User: A binder at this site has to cover greasy helical side chains while also accommodating acidic residues on the neighbouring strands. How does a nanobody manage both on this DUF3006 domain-containing protein from Clostridium?

Target: MSLKISHTNIRSKEYKMKKIIVDRIEGHFIVCEDEKENILELKKDDVIGDVKEGDVLVKGKDGKFCLDKALTEKRKKEIEDLMKGMWE

Starting nanobody: QVQLQESGGGLVQAGGSLRLSCTTSGFKISRLILSWFRQAPGEEREFVGAISGNGGILDYADSVKGRFTISRDNAKNTFYLQMNSLKTEDTAVYYCAALGLPWDLADNSYDYWGQGTQVTVSS

Structure prediction before any mutation:
Amino acid sequence: MSLKISHTNIRSKEYKMKKIIVDRIEGHFIVCEDEKENILELKKDDVIGDVKEGDVLVKGKDGKFCLDKALTEKRKKEIEDLMKGMWE
Amino acid sequence: QVQLQESGGGLVQAGGSLRLSCTTSGFKISRLILSWFRQAPGEEREFVGAISGNGGILDYADSVKGRFTISRDNAKNTFYLQMNSLKTEDTAVYYCAALGLPWDLADNSYDYWGQGTQVTVSS
């Protein structure tokens, strides 16, 4: 077991949903990044459905990643708002 | 700590094209909002355009829409400004800048700036 757990140590015994963000598609691989800046290279079989850059994926209990449309849209809107704020 | 370095500036005739590059270190560009600004002598710094490092969301100033294109190569930690149909009023020092794009987006990050690269458009 890796001891890369944060300073908050081992949290409650409840499940934590793992989420990742699609960085790019390279040939047969979907290159993603998790919240700790680790790069994950997924194959199409690791992901349910089609995905694109900026999509937020969450890992289901079957071990495959699925698009989370609500998180994806929320993140996109927040980024757009930050970009508009840079003008002002 | 994020570090930015511009390259590709120079002298170009009106109507011509030039491509600027900005290479980042310290953060992956997927964790940044990446922007181009420019400053002509005696003028205030002006926004040119921006791209999110994740998802490729773009925004451009009206003065450059249709002529300038921003793109990125996350594998090379580099983003680009392709400038076409250049005009003499595009003459300026061009700066790349970055804003941290934290995972939860609630955290405000400090702006990071490159040193600038001169673009001169002659008539």

Advisor: Initially, binder I33, I57, L99 and L101 lie against the helix carrying target I79, M83 and M86, while binder S30 and R31 engage target E33. All structures and outcomes here are model predictions, untested by experiment.

Each step is compared with the incumbent, the best design so far. Numbering is sequential along each chain, with no antibody scheme, and residues belong to the binder unless marked as the target's.

User: Is the variant with S30R and I57V predicted to bind more strongly than the start, or more weakly?

Advisor: More weakly. In the start, S30 in CDR1 hydrogen-bonds to target E33, and I57 in CDR2 rests on target K76, I79, E80 and M83. The variant cannot be placed reliably, so its contacts offer no explanation.

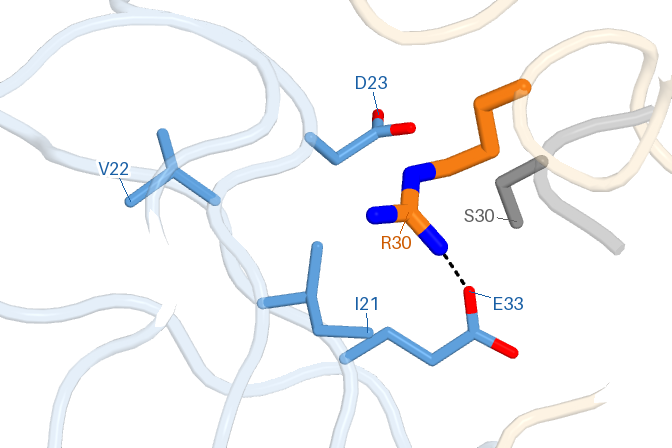
S30R near target D23 and E33, with the old side chain gray, the new one orange and target residues blue. Dashes in these pictures mark polar contacts in a single prediction; the description keeps to bonds found in a majority of the models.

User: Are S30K, I33L and S35L a predicted improvement?

Advisor: No, a setback, and the start stays. These CDR1 replacements alter the hydrogen-bonding S30, the marginal S35, and I33, which covers target I79, L82, M83 and M86. No dependable arrangement emerges to show which matters.

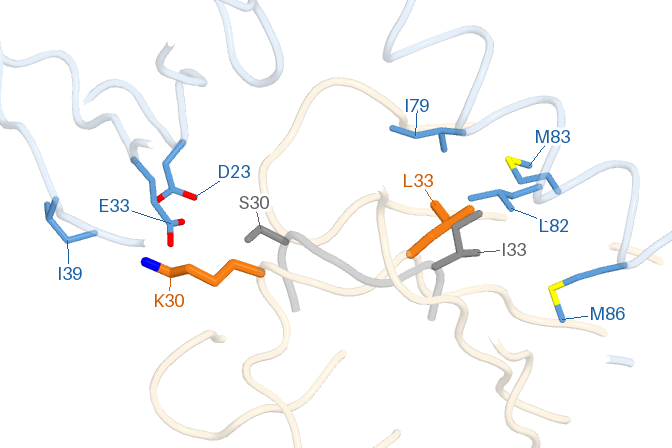
I33L and S30K beside target E33, I79, L82, M83 and M86.

User: In what direction, if any, would N54V and G55F move predicted binding?

Advisor: Upward, and both carry forward. These CDR2 positions previously only graze the target. Now V54 meets target G54, and F55 spreads over target G54, T72, K76 and I79. The ring plausibly buries nonpolar surface that glycine cannot reach, though the replacements share the credit. S30 also switches its hydrogen bond from target E33 to D23.

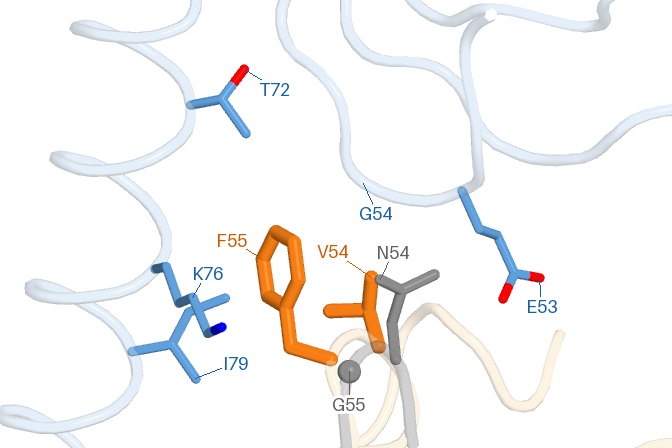
G55F and N54V near target G54, T72, K76 and I79, with the old binder laid onto the new pose.

User: Do K28S and F55G make a stronger or weaker predicted binder?

Advisor: A weaker one. The replacements remove a CDR1 salt bridge to target D23 and the ring lying against the helix. Either loss could matter, and the variant's placement is too uncertain to say more.

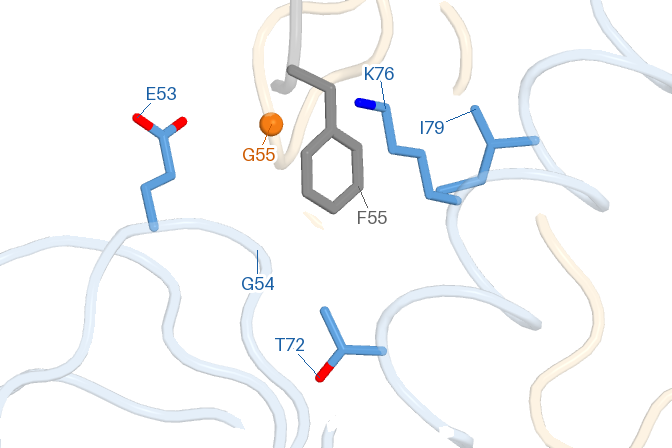
F55G near target G54, T72, K76 and I79.

User: Are G53S, F55L and W103F expected to improve on the incumbent?

Advisor: No, they fall behind. G53 has no lasting contact, but W103 in CDR3 lies against target K19 and I21 and hydrogen-bonds to the backbone of target E33 and D34. Phenylalanine lacks that donor, and L55 lacks a ring. Without a trustworthy structure, these remain possible causes only.

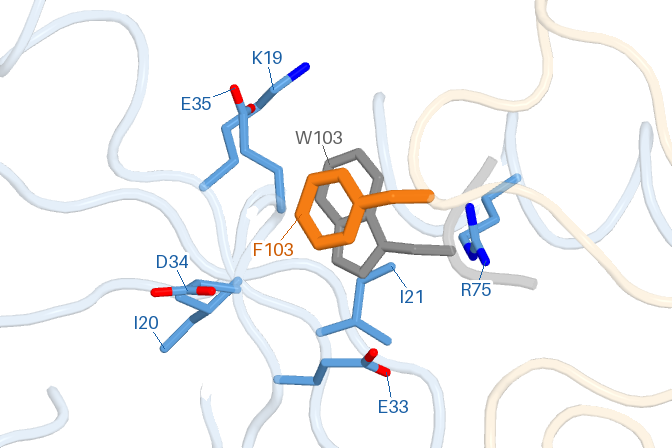
W103F among target K19, I21, E33, D34 and E35.

User: Which way would I51L, F55Y and I57L move computed binding?

Advisor: It stays about level, so the incumbent remains. Position 51 still just brushes target M83, and L57 keeps isoleucine's partners. Y55 covers much the same patch as phenylalanine and hydrogen-bonds to the backbone of target G54, suggesting that either ring fits.

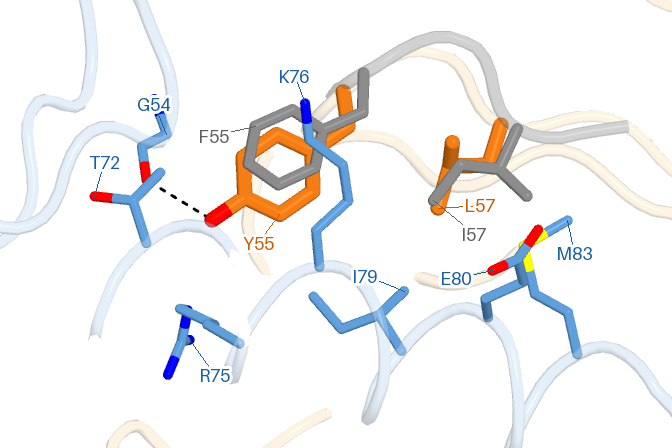
F55Y and I57L against target G54, K76, I79, E80 and M83.

User: With K28S, L99F and N108D, is predicted binding stronger or weaker?

Advisor: Stronger, and all three enter the incumbent. In CDR3, L99 hardly reaches target L82, whereas F99 sits against target M86 and W87, good partners for an aromatic ring. That may outweigh losing the K28 salt bridge to target D23 and the N108 contact with target L82, but this step isolates no single replacement.

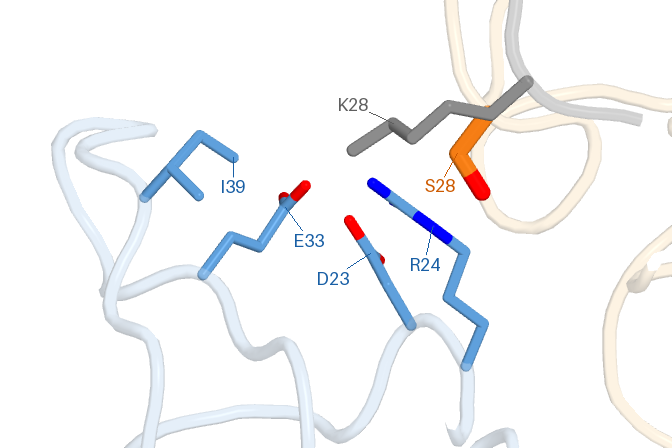
K28S near target D23 and R24.

User: Do F99I and A106R improve the prediction?

Advisor: No, they worsen it. I99 keeps target M86 but loses target W87, while position 106 has no steady partner before or after. This fits a role for the ring's reach, although arginine may carry its own cost.

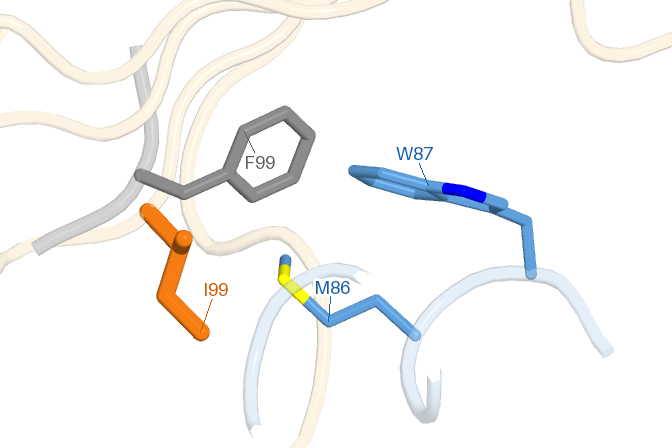
F99I beside target M86 and W87.

User: Where would V54Y, W103N and L105I take modelled binding?

Advisor: Downward. N103 trades tryptophan's broad contact with target K19, I21, D34 and E35 for a hydrogen bond to target R75. Y54 adds contact with target I21, R75 and I79, and position 105 stays unengaged. Losing the large indole surface is a plausible cause.

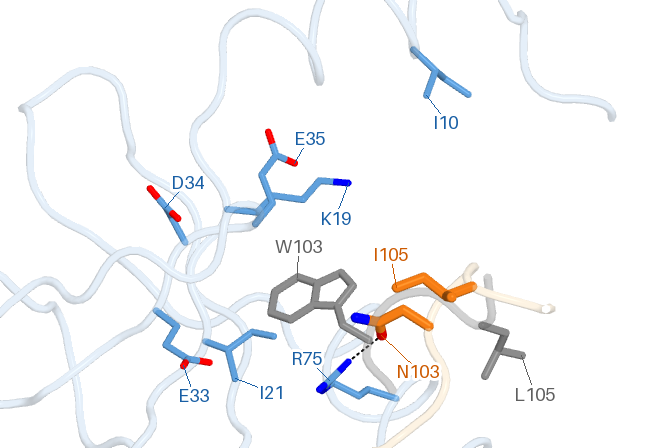
W103N and L105I near target K19, I21, E35 and R75.

User: Is the S30T and S109R variant predicted to be stronger or weaker?

Advisor: Neither; it is about equivalent and is not kept. T30 retains serine's hydrogen bond to the backbone of target D23, adds one to its side chain and touches target E53. Position 109 newly reaches target L82. The added contacts bring no evident gain.

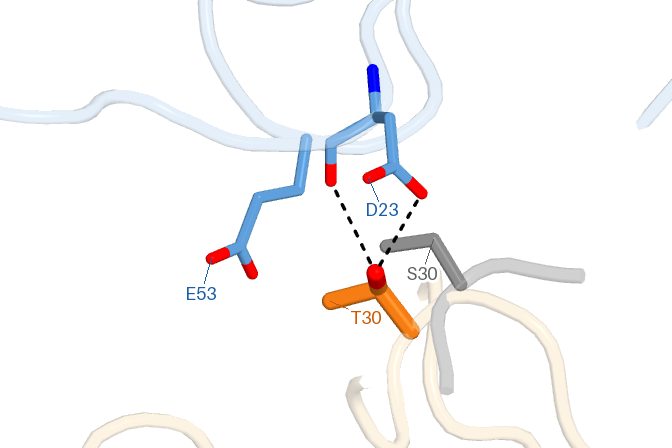
S30T beside target D23 and E53.

User: Are S52Y and L101I a predicted advance on the incumbent?

Advisor: No, a retreat. Y52 in CDR2 presses on target I79 and M83, which serine only skims, and I101 in CDR3 touches target L82 as well as I79. Meanwhile I57 loses target I79. Crowding is possible, but the contacts do not settle it.

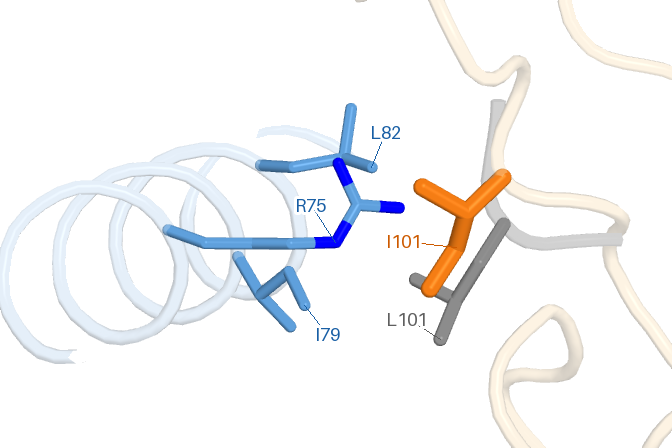
L101I near target R75, I79 and L82.

User: In what direction would S30K, I57L and L105R shift expected binding?

Advisor: Downward. K30 gains salt bridges to target D23 and E53, L57 exchanges target M83 for K76, and R105, like leucine, finds no stable partner. Exposed salt bridges often barely repay the cost of shedding water, so they may not offset the altered helix packing.

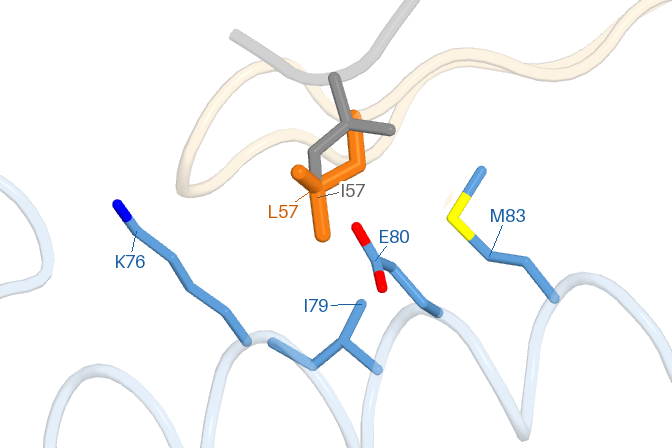
I57L against target K76, I79, E80 and M83.

User: Do S30P and A106L strengthen or weaken modelled binding?

Advisor: They weaken it. P30 still touches target D23 but loses the hydrogen bond to its backbone, as proline has no donor. Position 106 remains out of steady contact, making the lost bond a reasonable suspect.

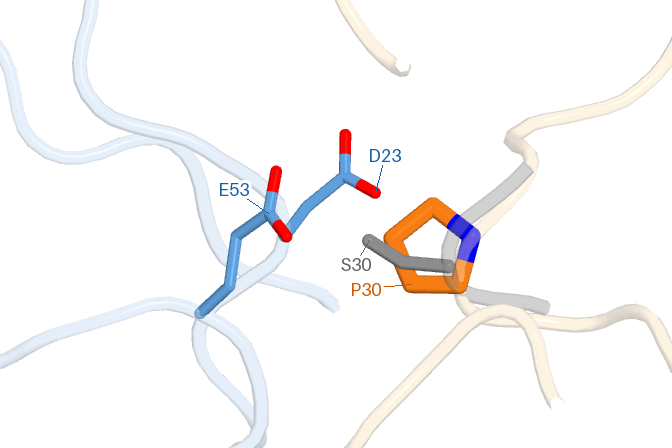
S30P beside target D23 and E53.

User: Are S28K and S30H predicted to improve on the incumbent?

Advisor: Yes, an improvement, and both are kept. S28 only skirts target D23 and R24, whereas K28 forms a salt bridge with target E33. H30 rests on target I21 and D23, hydrogen-bonds to target E33, and bonds through its backbone to target D23, as I29 now does too. Histidine's compact polar ring seems suited to this mixed surface, though lysine may contribute as much.

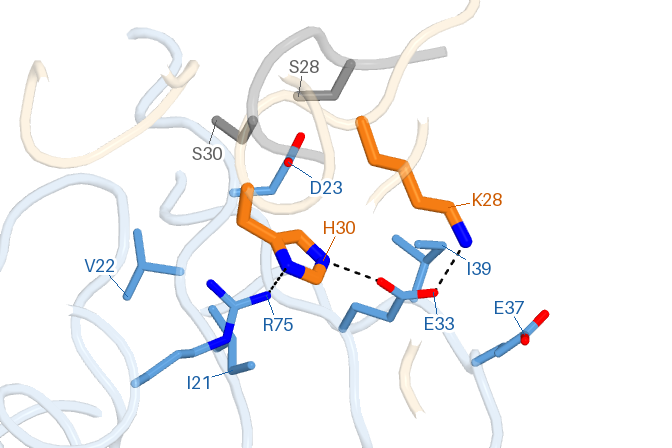
S30H and S28K near target I21, D23 and E33.

User: Which way would D59G and L101D move predicted affinity?

Advisor: Sharply downward. G59 largely gives up a CDR2 contact with target W87. D101 gains a salt bridge to target R75 but puts a charge against target I79, where leucine offers a nonpolar surface. The binder shifts, and H30 loses target I21. Burying a carboxylate and loosening the backbone with glycine could both be costly.

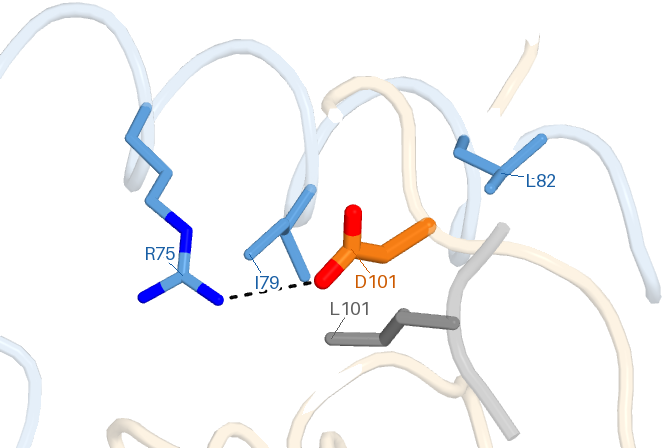
L101D near target R75, I79 and L82.

User: Do V54Q and L101I give a stronger or weaker computed binder?

Advisor: A far weaker one. V54 touches target E53 and G54, while Q54 reaches target I21 and I79 and hydrogen-bonds to target R75 and the target G54 backbone. I101 keeps target I79. However, K28 loses its salt bridge and I29 its hold on target D23 and R24, so the local gains may come at CDR1's expense.

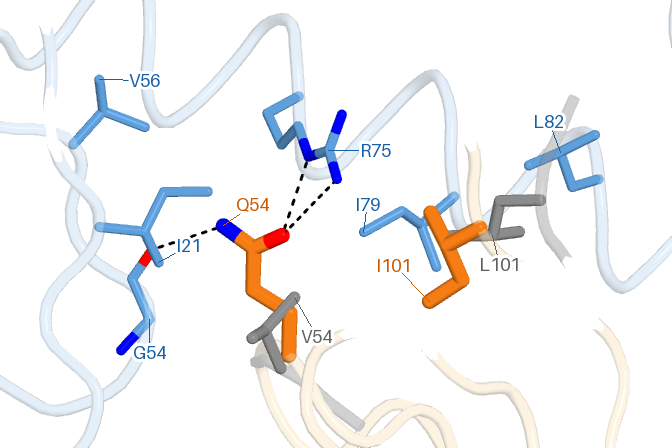
V54Q and L101I near target I21, G54, R75 and I79, with the old binder laid onto the new pose.

User: Are R31S and S35E expected to be an improvement?

Advisor: No, a step backward. S31 forfeits arginine's salt bridges to target E33 and E37. E35 touches target W87 as serine does, but F99 loses that contact. Both lost charge pairing and disturbed aromatic packing could contribute.

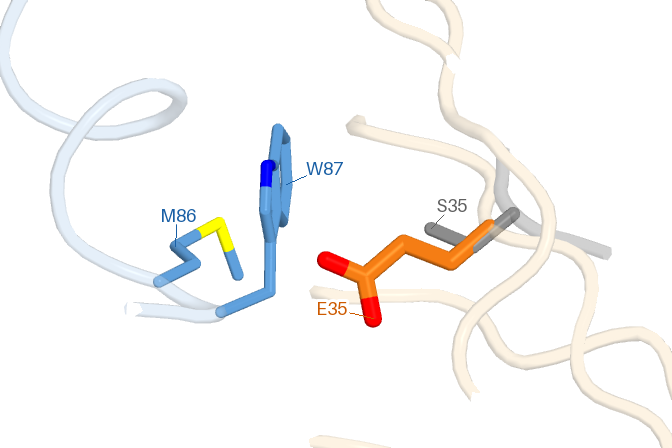
S35E beside target M86 and W87.

User: Which design ranks highest overall?

Advisor: The one differing from the start by S30H, N54V, G55F, L99F and N108D, with K28 restored. It is predicted to bind far better than the start, and its interface is modelled with confidence.

Its sequence: QVQLQESGGGLVQAGGSLRLSCTTSGFKIHRLILSWFRQAPGEEREFVGAISGVFGILDYADSVKGRFTISRDNAKNTFYLQMNSLKTEDTAVYYCAAFGLPWDLADDSYDYWGQGTQVTVSS

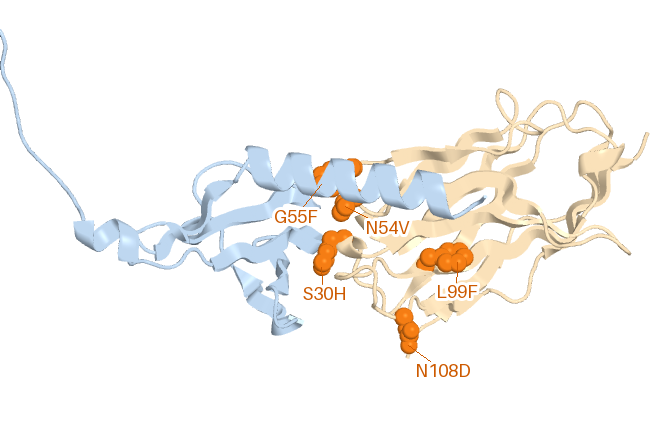
The whole final complex, with the target pale blue, the binder pale orange and side chains that differ from the start as orange spheres.

User: What does this target want from a binder?

Advisor: The predictions favor nonpolar cover along the helix: an aromatic ring at 55 against target K76 and I79, supported by I33, I57 and L101, with F99 joining framework F37 and F47 around target W87. On the strands, they favor K28, H30 and R31 facing target D23, E33 and E37, a compact V54 by target G54, and the broad W103 ring on target I21.

They disfavor variants that shrink the rings at 55, 99 or 103, put lysine, arginine or proline at 30, enlarge 54, or exchange L101 for aspartate or isoleucine. These replacements all come in combinations, so each preference is an inference. Across the series, a new hydrogen bond or salt bridge is no assurance of better predicted binding when existing packing is lost.